The target is a cytidine deaminase from Mycoplasmatota.

Target sequence: MKYLEMLTNLQKNAYAPYSNFPVSSIIIDKENNIWKGINVENAAYPSGICAERVAIFSAVASGKKPGDFKEVHILSNSDFFIVPCGGCLQVLCEFLDSNTPIFMYKKTGEMDKKILKNLLPFGFSKDFF

Starting nanobody, numbered sequentially along its chain: QVQLQESGGGLVQPGGSLRLSCAASGLTGSIYEMSWYRQAPGKERELVATTIGGNIRTQYADSVKGRFTISRDNAKNTVSLQMNSLKPEDTAVYYCNLLEDFGPYFAVYWGQGTQVTVSS

Here is the predicted structure of the unmutated complex.
């Protein structure tokens, strides 16, 4: 509930002219800073970027490191809970501990919680090197 | 470095009034949100009232609607909470909360708290 209004306001900045499916995300670091993200679509769809990638990449550009994050919140413009795609989950796995909670919100405000490792249990990691 | 200075707490009889104030210093970004939270013994910290955004929208917990009024003075970086018709259930430590907007992120700050006690 606390983050729903923040995510709703942030979603207005999404650039989603091709899908009309705006998404907002915040990622909270262990110092309690709140990193913002919105999806940015591209006419060449593979060049688009999801909201959670925008949030995490901004944090890394500002000096945050893998392991500095504690939770992810995502709002879509959907009547259904929308799980991040596999590519976005893989990006999150690079920076988040495997037990990190992912909170997904419907446009109604209803929320579901999942744990990162349960969404992508066999993701590629540095452990494969 | 940002500091939040709370004032205005104290002991008051049921039905009485208090005005809390919180002044922020050391800001280098803009204020996104200034809020009052409270925590009674044995309970979780809860939102009481908040001021949001540059256009300053306000929101209140149901338990305080009609009795409490929050206001923010952006020129002084100060949020105030006028608490009227106080009840024993309003007894708590009241905390100021600030979200400072830096563009890519909000920084979050908490005051040290001020005690409000409503007792006959």
């Amino acid at each position: 509930m606390k983050y729903l209004e923040m995510l709703t306001n942030l979603q207005k900045n999404a650039y989603a002219p091709y899908s009309n499916f705006p998404v907002s995300s915040i990622i909270i670091d262990k110092e309690n800073n709140i990193w913002k993200g919105i999806n940015v679509e591209n006419a060449a769809y593979p060049s688009g970027i999801c909201a959670e990638r925008v949030a995490i990449f901004s944090a890394v550009a500002s000096g945050k490191k893998p392991g500095d994050f504690k939770e992810v919140h995502i709002l879509s413009n959907s009547d259904f809970f929308i799980v991040p795609c596999g590519g976005c989950l893989q990006v999150l796995c690079e920076f988040l501990d495997s037990n990190t909670p992912i909170f997904m919100y419907k446009k109604t405000g209803e929320m579901d919680k999942k744990i990162l490792k349960n969404l992508l249990p066999f993701g590629f990691s540095k452990d494969f090197f | 470095q940002v500091q939040l200075q709370e004032s205005g707490g104290g002991l008051v009889q049921p039905g009485g009034s208090l005005r809390l104030s919180c002044a922020a210093s050391g800001l280098t970004g803009s204020i996104y949100e200034m809020s009052w939270y409270r925590q009674a013994p044995g309970k979780e910290r809860e939102l009481v009232a908040t001021t949001i955004g540059g256009n300053i929208r306000t929101q209140y917990a149901d338990s305080v609607k009609g009795r409490f009024t929050i206001s923010r003075d952006n020129a002084k970086n100060t949020v105030s909470l006028q608490m009227n018709s106080l009840k024993p259930e309003d007894t708590a430590v009241y905390y100021c909360n600030l979200l400072e907007d830096f563009g890519p992120y909000f920084a979050v700050y908490w005051g040290q708290g001020t005690q409000v006690t409503v007792s006959s």

All structures and binding changes here are computed from predicted interfaces, not measured.

Trial 1 changes the binder's P to L at position 104, in CDR3, and is predicted to improve binding. Like proline, leucine packs against the target's W35 and shares a backbone hydrogen bond with its K36. The partners are unchanged, so the gain may come from a better hydrophobic fit or a less constrained backbone. This design becomes the template, the running best on which the next trial builds.

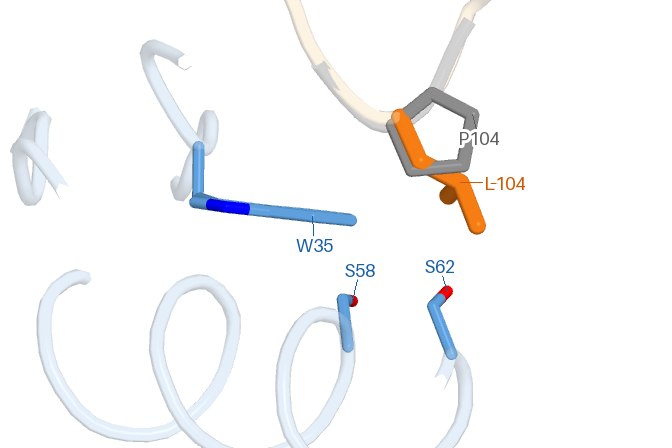
P to L at position 104 beside the target's W35, S58 and S62, with the old side chain gray, the new one orange and target residues blue. In every panel, a dashed line is a polar contact in that particular model; the description keeps to bonds found in a majority of the models.

Trial 2 combines I to F at position 52, in CDR2, with L to I at position 99, in CDR3. The pair is predicted to be neutral. Position 52 rests against the target's E5 with either side chain. L99 grazes the target's K2, M6 and I34, whereas isoleucine grazes only M6. These hydrophobic exchanges alter little, and the template stays.

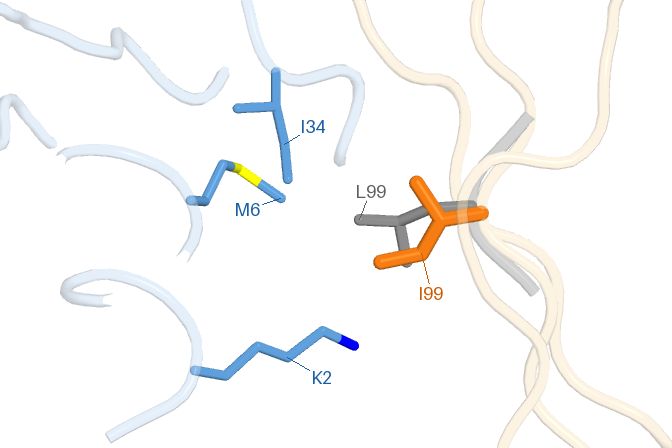
L to I at position 99, with the target's K2, M6 and I34.

In trial 3, L to R at position 104 is predicted to diminish binding sharply. Leucine lies against the target's W35, but with arginine the binder cannot be placed reliably. A long, positively charged side chain probably suits neither this aromatic surface nor the neighbourhood of the target's K36.

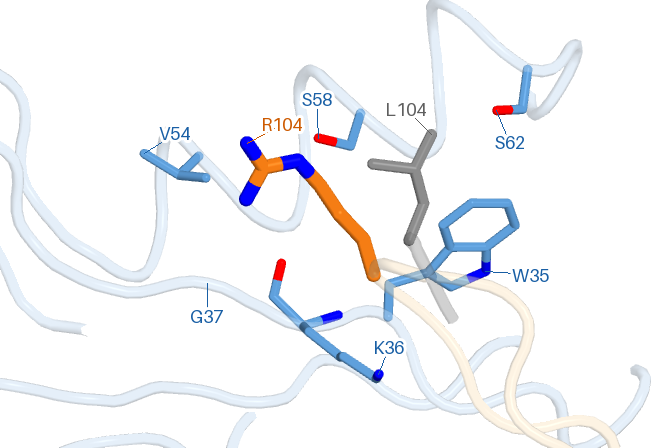
L to R at position 104, laid onto the template's pose, near the target's W35, K36, V54 and S58.

Trial 4 makes two CDR3 substitutions, F to Y at position 106 and V to F at position 108. The variant is expected to be a much weaker binder. In the template, both residues lean on the target's I34, and F106 also meets its M6 and K36. No dependable pose emerges for the variant. Crowding around I34 is plausible, but this trial cannot say which substitution matters.

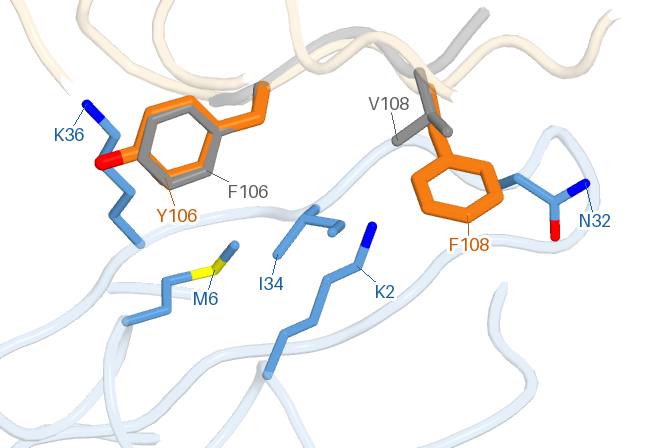
F to Y at position 106 and V to F at position 108, with the target's K2, M6, I34 and K36.

Trial 5 brings together Y to V at position 32 and E to D at position 33, both in CDR1, R to K at position 57, in CDR2, and L to Y at position 104. The modelled interface deteriorates greatly. The binder shifts to a different pose, in which positions 32, 33 and 57 make no consistent contact and the salt bridge to the target's E5 is gone. Y104 leaves the target's W35 for its Y45, G48 and C85. These new contacts evidently do not compensate, and no single substitution can be blamed.

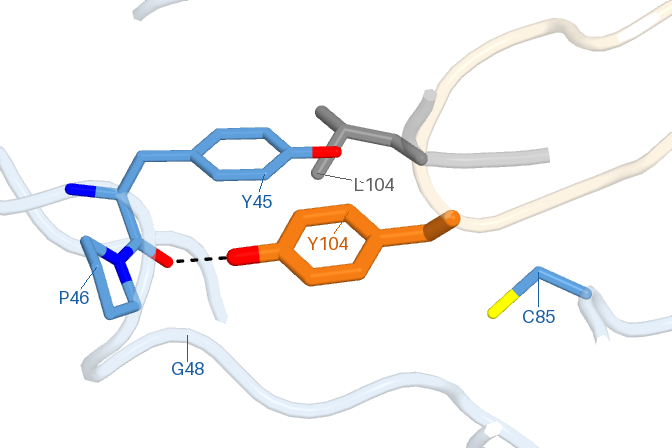
L to Y at position 104, with the template laid onto the variant's pose, near the target's Y45, P46, G48 and C85.

Trial 6 tests Y to L at position 32, L to F at position 99, G to A at position 103 and L to I at position 104. Together they are predicted to be strongly deleterious. The template's G103 and L104 both hydrogen-bond through their backbones to the target's K36, while Y32 and L99 make only light contact. The variant has no trustworthy pose. Altering adjacent loop residues may disturb that backbone pairing, though the other substitutions could contribute.

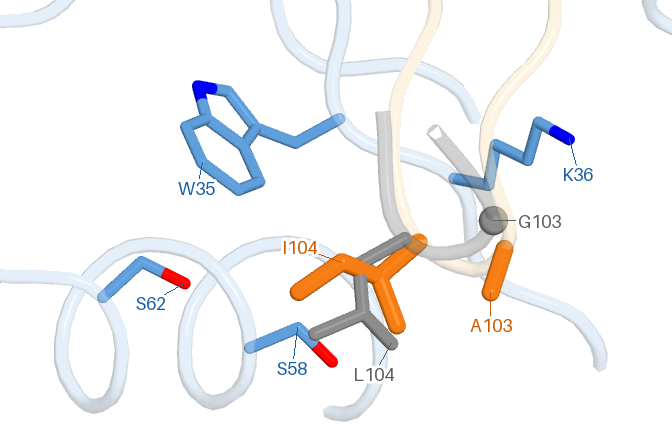
L to I at position 104 and G to A at position 103, beside the target's W35, K36, S58 and S62.

Trial 7 pairs Y to H at position 32 with L to Y at position 104, and is predicted to impair binding severely. Y32 only brushes the target's E5, M6 and N9, whereas L104 sits against its W35. The variant's placement is uncertain. Tyrosine at 104 also appears in trial 5, suggesting that a bulky ring fits poorly here, but neither trial isolates it.

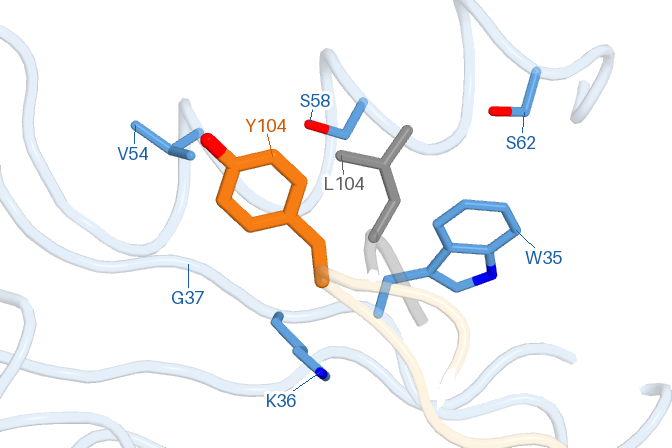
L to Y at position 104, laid onto the template's pose, near the target's W35, K36, V54 and S58.

Trial 8 makes F to Y at position 106 alone, and the modelled interface is essentially unchanged. Tyrosine preserves the packing on the target's M6, I34 and K36 and the backbone hydrogen bond with I34. The binder's L104 also gains contact with the target's S58, without apparent benefit. Since the hydroxyl is tolerated, the loss in trial 4 probably stems from phenylalanine at 108, alone or in combination. The template keeps F106.

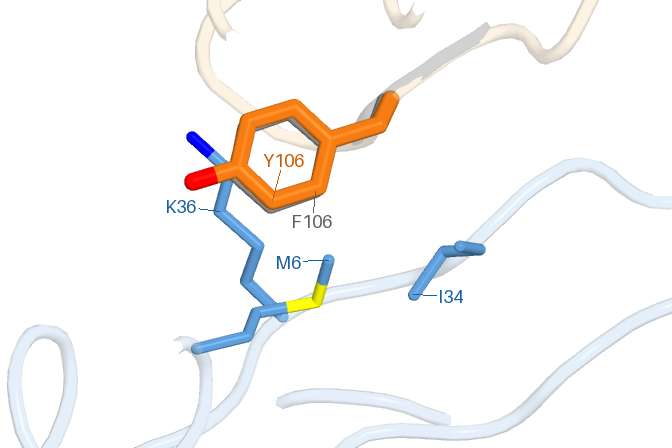
F to Y at position 106, with the target's M6, I34 and K36.

With E to L at position 33, trial 9 is expected to give a far weaker binder. E33 makes only glancing contact with the target's K2, yet replacing it leaves no credible pose. The contacts do not explain so large an effect. The glutamate may attract K2 from a distance or help support the binder's own loops.

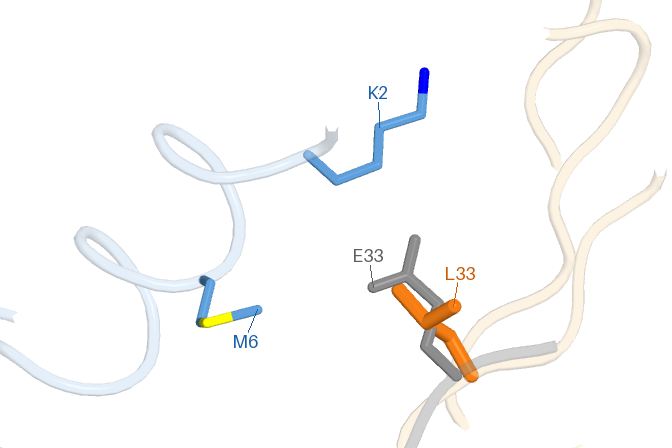
E to L at position 33, near the target's K2 and M6.

In trial 10, R to G at position 57 is predicted to leave binding about the same. Arginine forms a salt bridge with the target's E5, and glycine has no lasting contact at all. The bridge therefore seems dispensable, perhaps because water competes well for charges at a protein surface. The template retains R57.

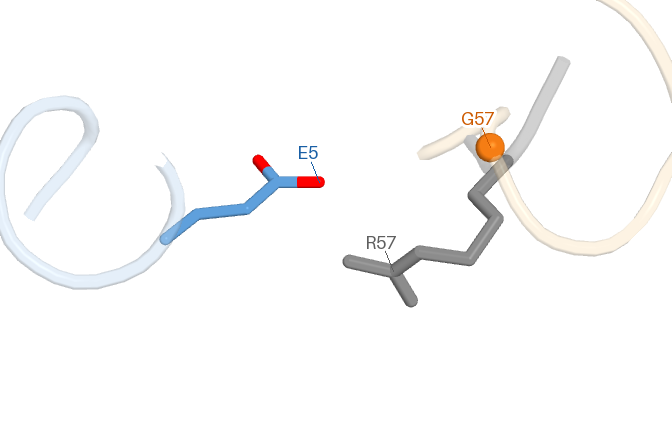
R to G at position 57, with the target's E5.

Trial 11 introduces R to N at position 57 and Y to I at position 105, in CDR3. The modelled interface deteriorates markedly. The template's Y105 lies against the target's N33 and W35, and the variant cannot be positioned with confidence. Because R57 can be removed at little cost, losing the broad aromatic ring at 105 is the likelier cause, although it is not tested alone.

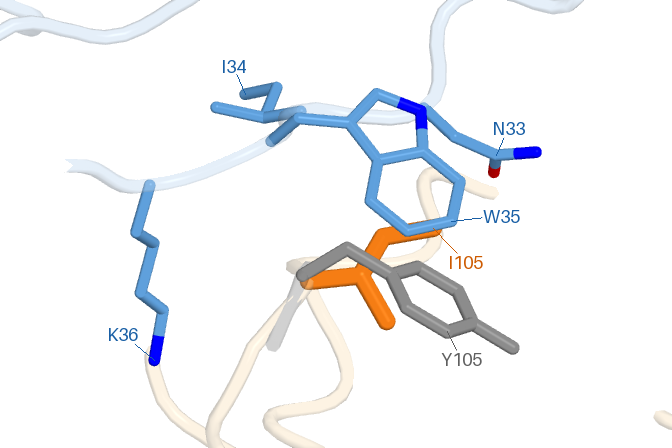
Y to I at position 105, beside the target's N33, I34, W35 and K36.

Trial 12 combines E to Y at position 33 with L to I at position 104, and is predicted to diminish binding greatly. With no reliable pose, the template's contacts with the target's K2, W35 and K36 cannot be followed into the variant. Replacing E33 is enough for a comparable loss in trial 9, so this result says little about isoleucine at 104.

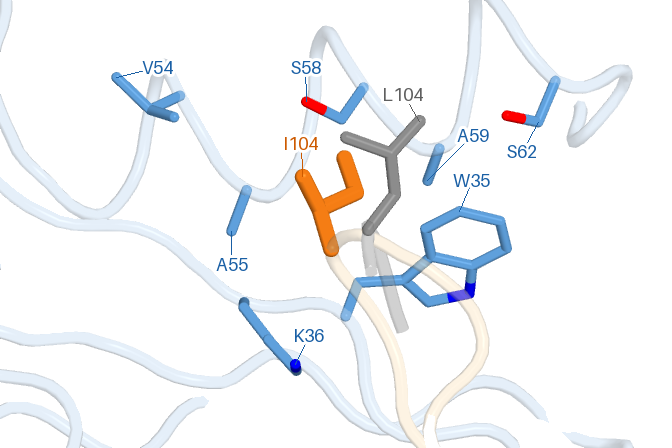
L to I at position 104, laid onto the template's pose, near the target's W35, K36, S58 and S62.

In trial 13, L to V at position 104 and F to Y at position 106 are together predicted to impair binding. Both positions keep their packing partners and their backbone hydrogen bonds to the target's strand. Tyrosine at 106 is neutral by itself, which points to valine. Shorter than leucine and branched next to the backbone, it may cover the target's W35 less well.

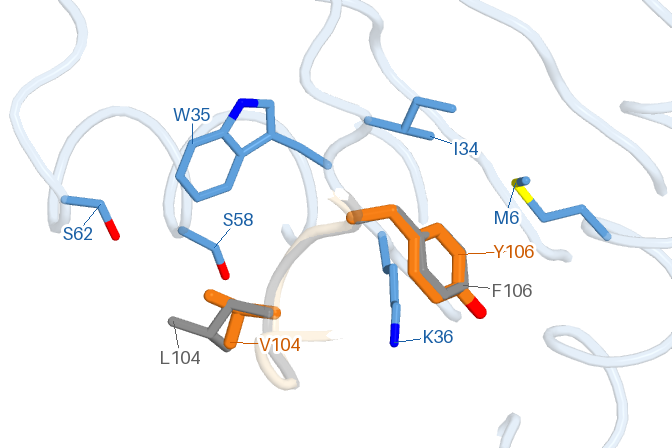
F to Y at position 106 and L to V at position 104, with the target's M6, I34, W35 and K36.

Trial 14 tries Y to W at position 32 with L to I at position 99. The predicted effect is neutral. Tryptophan packs on the target's M6 and N9, which tyrosine only skims, and I99 now sits firmly against the target's K2 and M6. Closer contact does not necessarily improve a design, and the template is still that of trial 1.

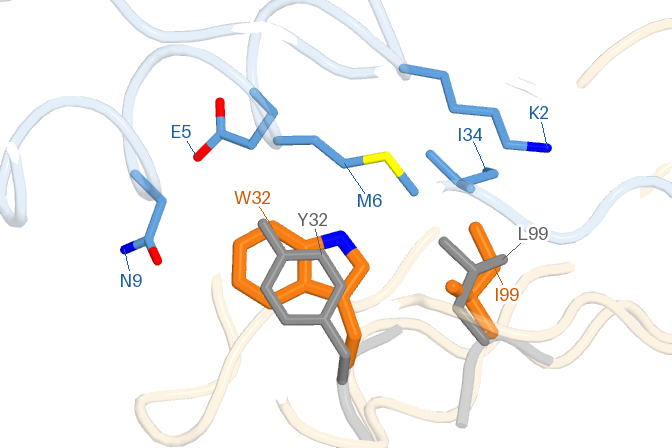
Y to W at position 32 and L to I at position 99, with the target's K2, M6, N9 and I34.

Trial 15 makes I to F at position 52, L to I at position 99, G to P at position 103 and V to D at position 108. The set is predicted to boost binding. D108 trades valine's packing on the target's I34 for a salt bridge with its K2 and a backbone hydrogen bond with its N32. I99 packs on K2 and M6, and F52 remains against E5. P103 loses glycine's hydrogen bond to the target's K36, but the binder's F102 now makes one through its backbone. The binder's Q59 gives up its hydrogen bond to E5.

The substitutions at 52 and 99 are neutral as a pair in trial 2, so the gain plausibly involves the new charge pairing or a loop stiffened by proline, though neither is isolated. All four are carried forward into the new template.

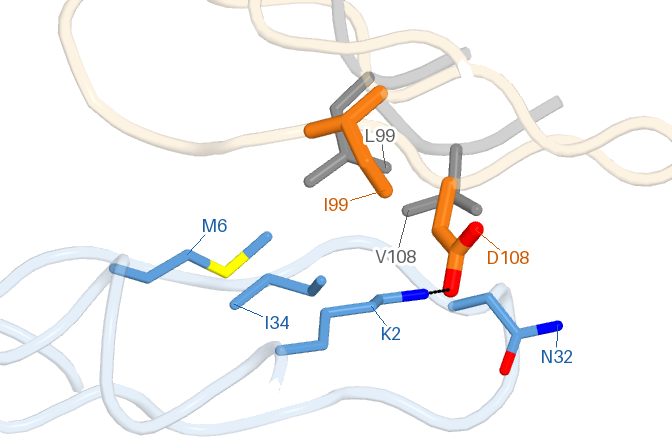
V to D at position 108 and L to I at position 99, with the target's K2, M6, N32 and I34.

Trial 16 joins Y to H at position 32 with N to D at position 97, in CDR3, and the modelled interface improves. In the current template, Y32 packs on the target's M6 and hydrogen-bonds to its N9. Histidine does both and also meets the target's E5. N97 just reaches the target's K2, whereas aspartate forms a salt bridge with it. Either substitution could supply the gain, and both enter the template. Histidine's acceptability here adds to the suspicion that tyrosine at 104 causes the loss in trial 7.

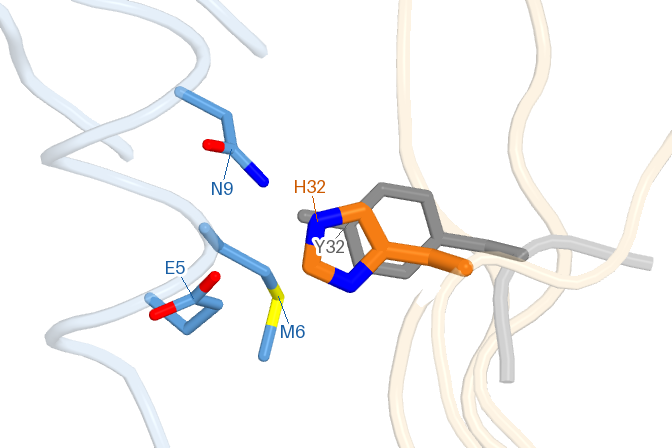
Y to H at position 32, beside the target's E5, M6 and N9.

Trial 17 makes R to L at position 57, L to I at position 104, Y to K at position 105 and F to H at position 106. This variant is expected to be a much weaker binder, and no convincing pose is found. The template's residues 104 to 106 cover the target's strand from N33 to K36. Changing them all, with a charge and a more polar ring among the replacements, probably undermines that packing, though the individual effects cannot be separated.

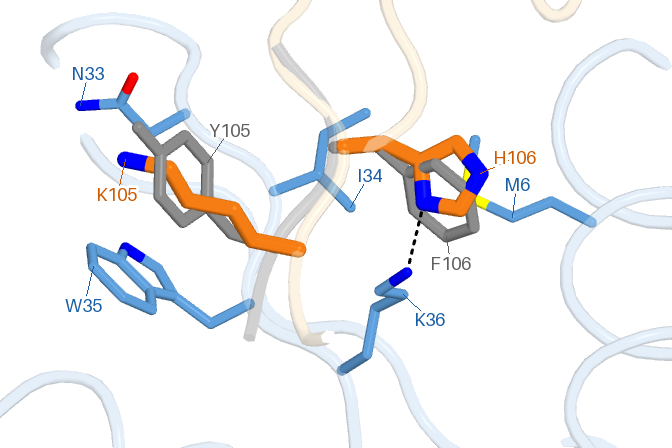
F to H at position 106 and Y to K at position 105, with the target's M6, N33, I34, W35 and K36.

The best design overall comes from trial 16. It has a confidently modelled interface and is predicted to bind far better than the starting nanobody, from which it differs by H32, F52, D97, I99, P103, L104 and D108.

Final sequence: QVQLQESGGGLVQPGGSLRLSCAASGLTGSIHEMSWYRQAPGKERELVATTFGGNIRTQYADSVKGRFTISRDNAKNTVSLQMNSLKPEDTAVYYCDLIEDFPLYFADYWGQGTQVTVSS

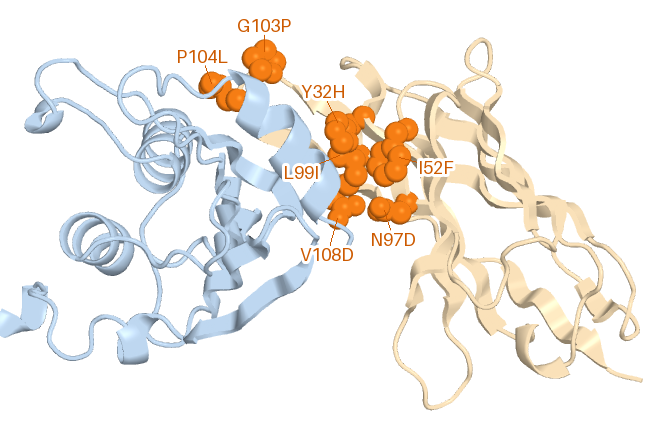
The whole final complex, with the target pale blue, the binder pale orange and the side chains that differ from the start as orange spheres.

The predictions favor a binder whose CDR3 runs along the target's strand from N32 to K36, held by backbone hydrogen bonds from positions 102, 104, 106 and 108. Leucine is the best residue tried at 104, against the target's W35. Tyrosine at 105 covers the target's N33 and W35, and either phenylalanine or tyrosine serves at 106, against its M6, I34 and K36.

Around this core, the favored design meets the target's lysines with acidic side chains: D97 and D108 pair with K2, and D101 with K36. On the target's nearby helix, the binder's H32 hydrogen-bonds to N9, I99 packs on M6 and F52 rests on E5, although their separate contributions are unknown. The salt bridge from the binder's R57 appears optional.

The clearest things to avoid are arginine at 104 and leucine in place of E33, each predicted to be strongly deleterious alone. Evidence from combined substitutions also cautions against other replacements of E33, against valine, isoleucine or tyrosine at 104, against losing the aromatic ring at 105, and against phenylalanine at 108.